# Fitting a nanobody to an ApeI dehydratase-like protein

This site on an ApeI dehydratase-like domain-containing protein from Desulfobacterales posed a problem of mixed chemistry. Acidic side chains, lysines and hydrophobic groups shared a surface of loop, strand and helix, so a binder had to cover nonpolar atoms without leaving buried polar groups unpaired.

Target sequence: MQEINKSMYDLSESPEGNITARFIFPPDFSGFKGHFPGRPVLPGVCKIQAVIAMIEKWHKKNVCLMEISMAKFFAPVCDNQEIIISSGKLDKVSDGTKIRASVTSGGKKIAELQLKLSVR

Starting nanobody: QVQLVESGGGVVQTGDSLMLSCTVSGHRRGYFYIGWFRQTPRKQREFVAAIENLDDETIYGNSVKGRFTVSRDNAKNMVYLRMNSLKPEDTAVYFCAVARRVTDDPDDEEEYDYWGQGTQVTVSS

Folding the sequences together gives this model.
Amino acid sequence: MQEINKSMYDLSESPEGNITARFIFPPDFSGFKGHFPGRPVLPGVCKIQAVIAMIEKWHKKNVCLMEISMAKFFAPVCDNQEIIISSGKLDKVSDGTKIRASVTSGGKKIAELQLKLSVR
Amino acid sequence: QVQLVESGGGVVQTGDSLMLSCTVSGHRRGYFYIGWFRQTPRKQREFVAAIENLDDETIYGNSVKGRFTVSRDNAKNMVYLRMNSLKPEDTAVYFCAVARRVTDDPDDEEEYDYWGQGTQVTVSS
């Protein structure tokens, strides 16, 4: 059972054709363990994992992360804080698709990502 | 913000067929499952069926498998429950519900955020 999926809500397609979902990570989410005592902060790797999980669920395909071409993190994410993830779709003809993704909360930037993903 | 209205309930005989409808409306949010549950007078809600929003994959409760079919019409924002070979034990109030969260447990009523008011189905001997 994939723990990140339990934090994913409102999976849908935006008018621009992007995949979008809301995420809320509860205090007992395993990614908060040791990060940090008394102040839960979602690790940057968990934001990348959330993008991948969203893409996998949308396409119903297993996805391999080939490359992190760019990752910019602007603000922390705490437990119970709602974030919105938006990303491009996998290319139907490509193995090794470049995907841009954004993470926002309350209209403010949390992260910007560029990932190279392949099916399998 | 999502509103669910069931219709199509009534009184039928054992062996009859009946089709329930659920109109899904309200503020646009994504959802992962639309489910049907039923409740008898003894106040235990039972999972009946669910349909996944992304690709119409369906899941059925054991007591209705092979007799009931869930489907939907996105153009009309409608979800349907076709009930064949009805039995007296199918007598219940039927509810449709929406789950916003991605889940592997569409049969768990706690996964569902919005519920309709229900429609009565009564199956006579």
């Amino acid at each position: 059972m994939q723990e990140i999926n339990k934090s994913m809500y409102d999976l849908s397609e935006s008018p621009e054709g992007n995949i979008t979902a809301r995420f809320i990570f509860p205090p007992d989410f395993s990614g908060f363990k040791g990060h940090f005592p008394g102040r839960p902060v979602l690790p940057g790797v968990c934001k990348i994992q959330a993008v991948i999980a969203m893409i996998e669920k949308w396409h119903k395909k297993n996805v391999c992360l080939m490359e992190i071409s760019m990752a910019k993190f602007f603000a922390p994410v705490c437990d119970n804080q709602e974030i919105i993830i938006s990303s491009g779709k996998l290319d139907k003809v490509s193995d090794g698709t470049k995907i841009r993704a954004s993470v926002t909360s309350g209209g403010k930037k949390i992260a910007e990502l560029q990932l190279k993903l392949s099916v399998r | 913000q999502v509103q669910l209205v069931e219709s199509g309930g009534g009184v039928v005989q054992t062996g009859d067929s009946l089709m329930l409808s659920c109109t899904v409306s309200g503020h646009r949010r994504g959802y992962f499952y639309i489910g049907w549950f039923r409740q008898t007078p003894r106040k235990q809600r039972e999972f009946v069926a669910a349909i996944e929003n992304l690709d119409d994959e369906t899941i059925y409760g054991n007591s209705v498998k092979g007799r009931f079919t869930v489907s939907r019409d996105n153009a009309k924002n409608m979800v349907y429950l076709r009930m064949n070979s009805l039995k007296p034990e199918d007598t219940a109030v039927y509810f449709c519900a929406v789950a916003r969260r991605v889940t592997d447990d569409p049969d768990d009523e706690e996964e569902y955020d919005y519920w309709g008011q229900g429609t009565q189905v009564t199956v006579s001997s």

Residues were numbered sequentially along each chain, not by an antibody scheme. All structures and outcomes were computed predictions of the interface, and none was measured.

## R29Y + V102W

Binder Arg29, in CDR1, began without a consistent contact. Val102, in CDR3, rested against target Asn5, Met8 and Lys57 and shared a backbone hydrogen bond with Met8. The mutant was predicted to be a large regression from the start. It could not be placed reliably, perhaps because tryptophan overfilled the space around valine.

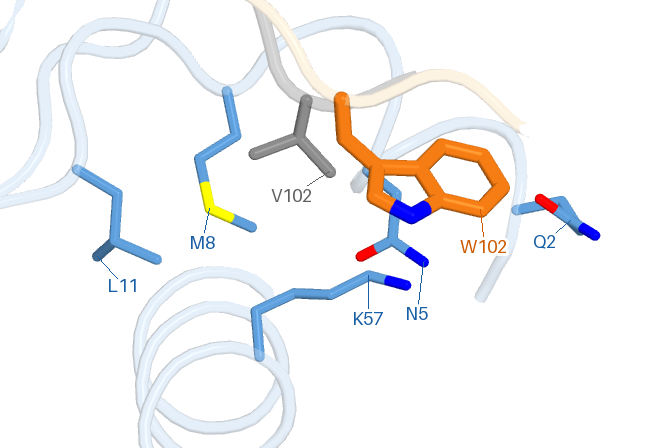
V102W beside target Asn5, Met8, Leu11 and Lys57, with the old side chain gray, the new one orange and target residues blue. Dashes in these pictures mark polar contacts in a single prediction; the discussion ignores those that don't recur across predictions.

## Y33W + E110K

Neither binder Tyr33 (CDR1) nor Glu110 (CDR3) steadily touched the target. Due to these swaps, the predicted interaction was reinforced, and both were kept. The new residues also lacked steady contacts, although binder Arg100 now packed against its salt-bridge partner, target Asp10. Any effect was probably indirect.

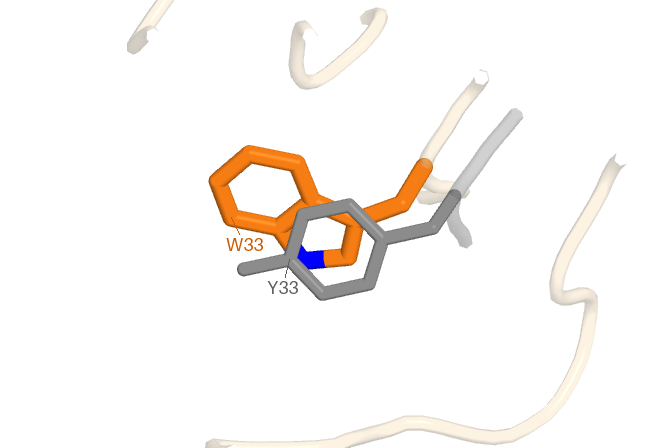
Y33W, with no target residue near enough to draw.

## E52W + V102K

Binder Glu52, in CDR2, formed a salt bridge with target Lys60, while Val102 lay against target Asn5, Met8 and Lys57. When introduced, the swaps severely impaired predicted binding. No dependable pose emerged. A long, positive side chain at 102 may have fitted poorly beside target Lys57, though E52W could have contributed.

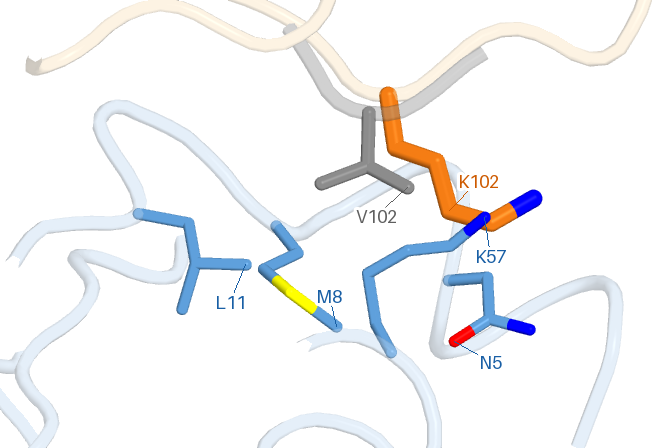
V102K with target Asn5, Met8, Leu11 and Lys57.

## R28M + G30Y

In the binder's CDR1, Arg28 lay against target Pro15, and Gly30 grazed target Leu11, Ser12 and Trp58. The consequence of swapping both was that modelled binding worsened. Met28 made no lasting contact, and Tyr30 met target Asp10. Despite added packing elsewhere, binder Arg29 and Tyr31 lost their backbone hydrogen bonds to target Glu13 and Leu11, and the Glu13 salt bridge broke. The new packing apparently did not repay those losses.

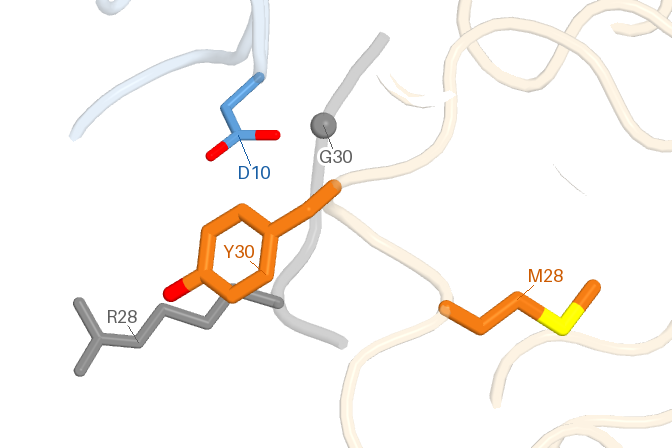
R28M + G30Y near target Asp10, with the old binder overlaid on the new pose.

## R29K + G30M

Binder Arg29 held target Glu13 through a backbone hydrogen bond and a salt bridge, while Gly30 only skimmed the surface. This mutant was predicted to bind about as well as the best design so far and was not adopted. Lys29 preserved both links, suggesting that either positive residue could serve. Met30 lay against target Asp10 and Ser12, so glycine did not seem essential.

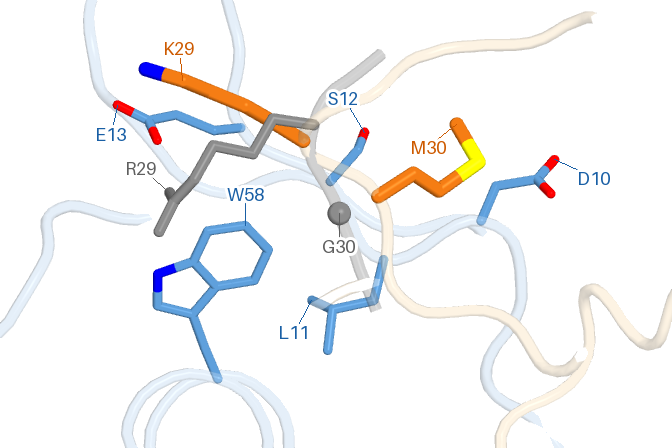
R29K + G30M with target Asp10, Ser12, Glu13 and Trp58.

## Y31L + R101S

Binder Tyr31 paired backbones with target Leu11 and leaned on Leu11 and Lys57. Arg101, in CDR3, hydrogen-bonded to the target's Lys6 backbone and lay against Tyr9. With both swaps in place, the modelled binder appeared to greatly underperform the best design so far. Its placement was uncertain, possibly because two loops lost support at once.

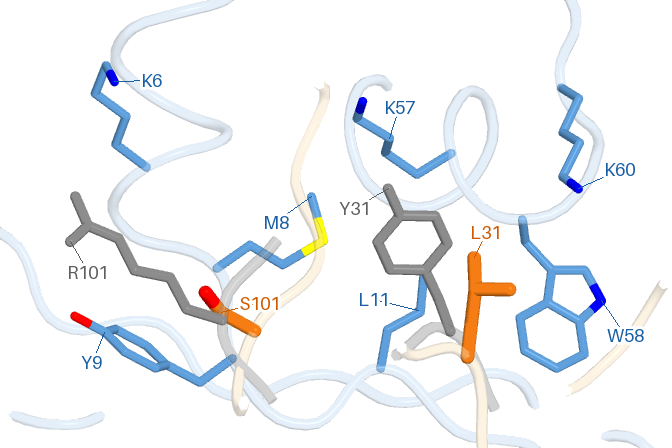
Y31L + R101S with target Lys6, Tyr9, Leu11 and Lys57.

## E52Q + N53S

Binder Glu52 paired with target Lys60, whereas its CDR2 neighbour Asn53 had no regular partner. The prediction was an improvement on the best design so far, and both swaps were carried forward. Neither Gln52 nor Ser53 steadily contacted the target, leaving the gain unexplained. The lost salt bridge may have been dispensable because binder Asp55 and Glu57 also paired with that lysine.

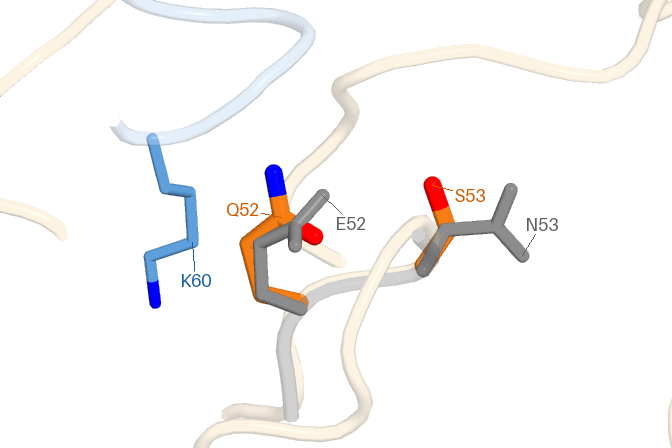
E52Q + N53S beside target Lys60.

## F32I + L54F

Binder Phe32 (CDR1) brushed target Asp10, Leu11 and Ser12, and Leu54 (CDR2) rested on target Trp58. These swaps greatly undermined the computed interaction. Ile32 had no persistent contact, while Phe54 still met Trp58. The contacts did not explain so large a drop, though a rigid ring may have fitted less well than leucine.

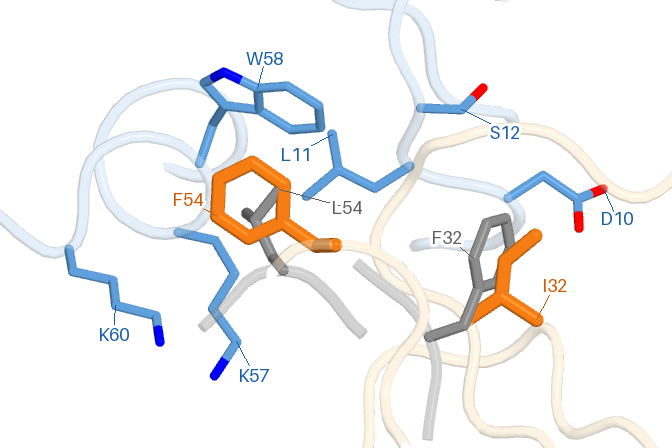
F32I + L54F with target Asp10, Leu11, Ser12 and Trp58.

## R28I + R100D

Binder Arg28 now hydrogen-bonded to target Ser12, Thr20 and the Glu13 backbone, besides touching Pro15. Binder Arg100, although near the like-charged target Arg22, gripped Asp10 by backbone pairing and a salt bridge. Introducing the swaps sharply impaired predicted binding. No reliable arrangement was found. Asp100 would probably repel target Asp10, and isoleucine's side chain could offer no hydrogen bonds.

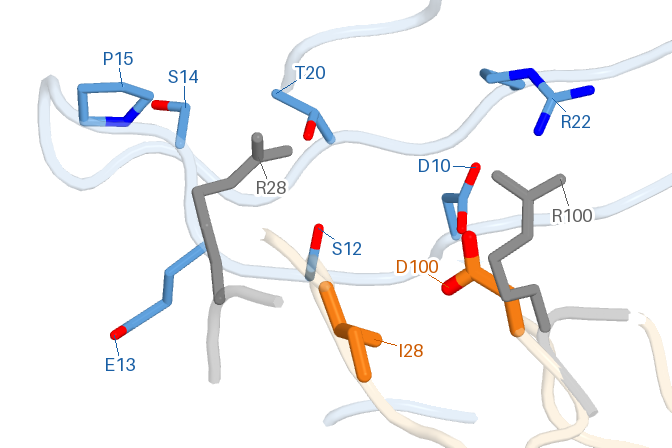
R28I + R100D laid onto the earlier pose, with target Asp10, Ser12, Glu13, Pro15, Thr20 and Arg22.

## W33P + I34T

Binder Trp33 and Ile34, in CDR1, had no stable hold on the target. The predicted consequence of these swaps was worse binding. Pro33 and Thr34 had none either, although binder Arg29 came to rest on target Trp58. Contacts offered no explanation, but proline's constrained backbone or threonine's polarity may have unsettled the loop's base.

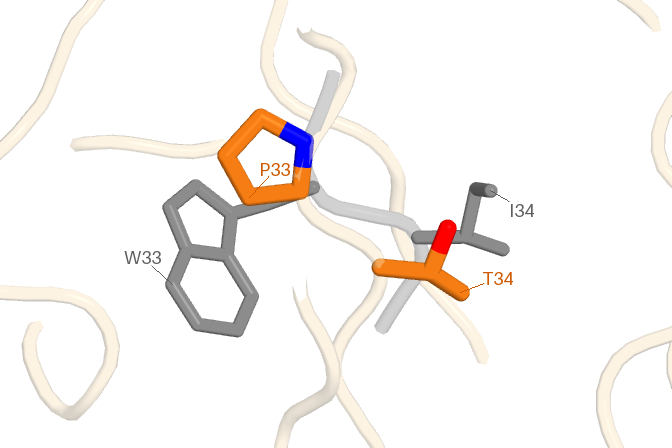
W33P, with no target residue within drawing range.

## F32L + V102R

Binder Phe32 lightly touched target Asp10 through Ser12, and Val102 sat among target Asn5, Met8 and Lys57. The mutant was predicted to bind far worse. It yielded no trustworthy pose. Like lysine before it, arginine plausibly brought too much length and positive charge to position 102, although F32L was not tested separately.

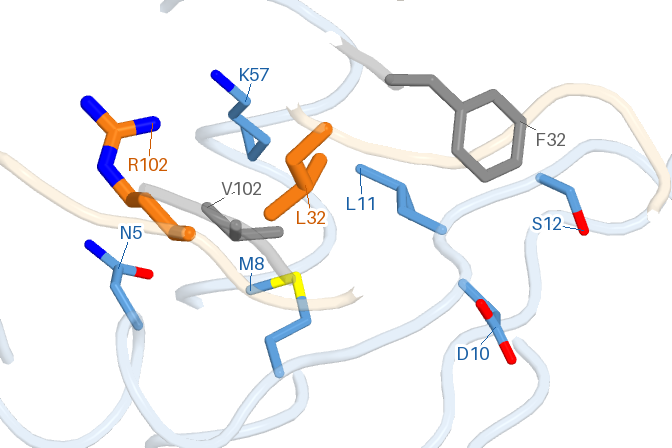
F32L + V102R with target Asn5, Met8, Asp10, Leu11 and Lys57.

## Y31L + L54F

Binder Tyr31 lay across target Leu11 and Lys57, and Leu54 against target Trp58. With these swaps, the modelled binder appeared to fall far short of the best design so far. Phe54 still reached Trp58, but Leu31 made no steady contact and binder Arg29 lost its salt bridge to target Glu13. The tyrosine ring may have helped seat CDR1.

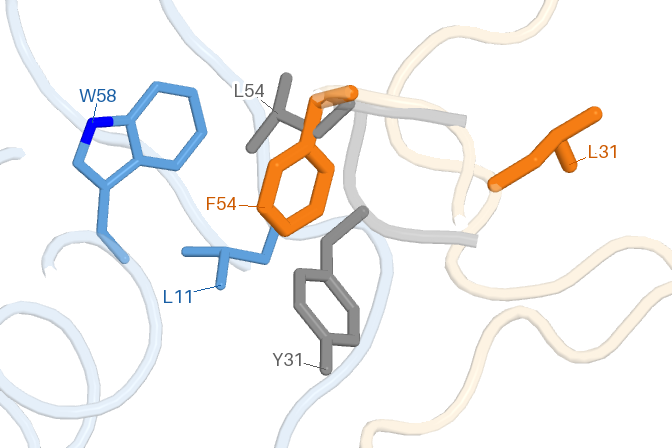
Y31L + L54F near target Leu11 and Trp58, with the old binder overlaid on the new pose.

## R28W + V102F

Binder Arg28 hydrogen-bonded to target Ser12, Glu13 and Thr20, while Val102 nestled against target Met8 and paired with its backbone. The computed result was a large regression from the best design so far. The complex could not be modelled with confidence. Phenylalanine is uncharged, so bulk alone may have been a problem at 102, though losing Arg28 could also have mattered.

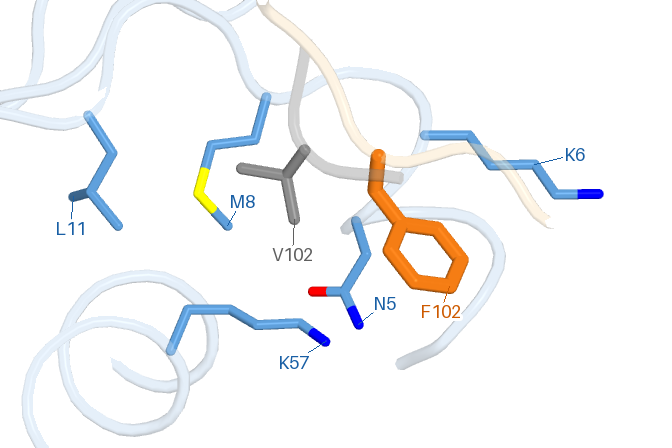
V102F with target Asn5, Lys6, Met8, Leu11 and Lys57.

## R29N + G30N

Binder Arg29 engaged target Glu13 by backbone and charge, and Gly30 scarcely met the target. Due to these swaps, the predicted interaction was severely undermined. Asn29 disengaged, Asn30 lay against target Asp10 and Ser12, and binder Tyr31 lost its hold on target Leu11 and Lys57. New contacts elsewhere did not compensate. Since Lys29 with Met30 had been tolerated, the missing positive charge was a plausible cause.

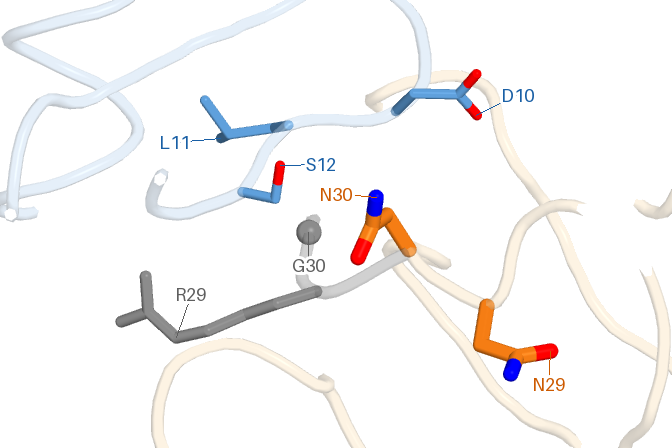
R29N + G30N near target Asp10, Leu11 and Ser12, with the old binder overlaid on the new pose.

## D55Y + A99L

Binder Asp55 (CDR2) formed a salt bridge with target Lys60, while Ala99 (CDR3) lacked a steady contact. When introduced, the swaps improved predicted binding, and both were kept. Tyr55 lay against Lys60 and hydrogen-bonded to the backbone of target Trp58 and His59. Binder Arg29 gained packing against Trp58, while Arg101 lost its bond to target Lys6. Tyrosine's reach likely helped, although Leu99, still without a target partner, may have acted indirectly.

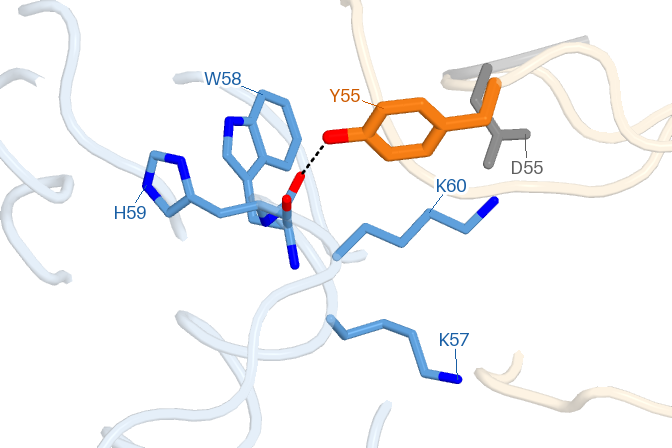
D55Y with target Lys57, Trp58, His59 and Lys60.

## Y31L + L54P

Binder Tyr31 still contacted target Leu11 and Lys57, and Leu54 still met target Trp58. This mutant was expected to bind far worse than the best design so far. Its pose was unresolved. Losing the aromatic ring may have loosened CDR1, while proline may have distorted CDR2.

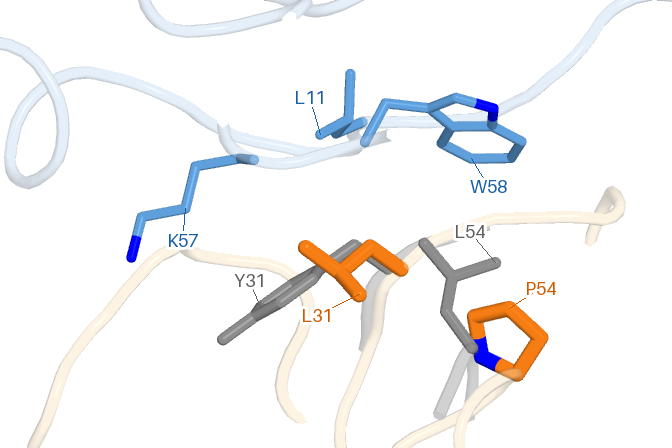
Y31L + L54P with target Leu11, Lys57 and Trp58.

## Y33W + E52Q + N53S + D55Y + A99L + E110K

The best design overall carried these six swaps. Its interface was confidently modelled, and its predicted binding was far better than that of the start.

Final sequence: QVQLVESGGGVVQTGDSLMLSCTVSGHRRGYFWIGWFRQTPRKQREFVAAIQSLYDETIYGNSVKGRFTVSRDNAKNMVYLRMNSLKPEDTAVYFCAVLRRVTDDPDDEKEYDYWGQGTQVTVSS

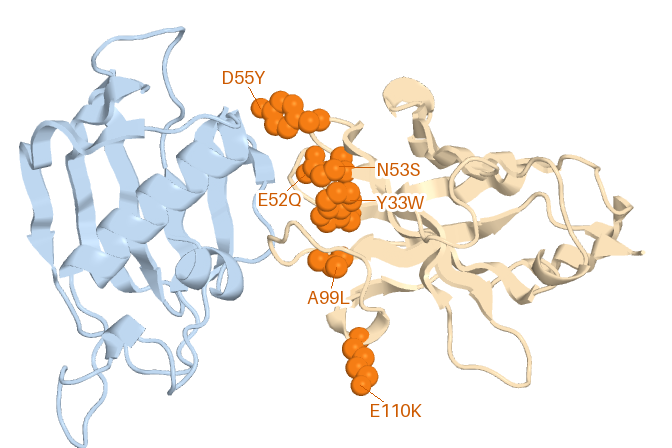
The final complex, with the target pale blue, the binder pale orange and side chains changed from the start as orange spheres.

## What the predictions favored

The predictions favored a binder that paired with the target's backbone: binder Arg29 with target Glu13, Tyr31 with Leu11, Arg100 with Asp10, and Val102 with Met8. The preferred side chains were positive at 29 and 100, facing the acids, aromatic at 31, and compact and hydrophobic at 102. Binder Arg101 added packing against target Tyr9.

Around target Trp58, the models favored leucine at binder position 54 and a tyrosine at 55 that could reach backbone groups. Binder Glu57 and Asp104 answered the charges of target Lys60 and Lys57, while an acid at 52 was unnecessary.

The predictions argued against larger residues at binder position 102, leucine at 31, phenylalanine or proline at 54, and loss of positive charge at 28, 29 or 100. Because every swap was made alongside another, each of these preferences remained an inference.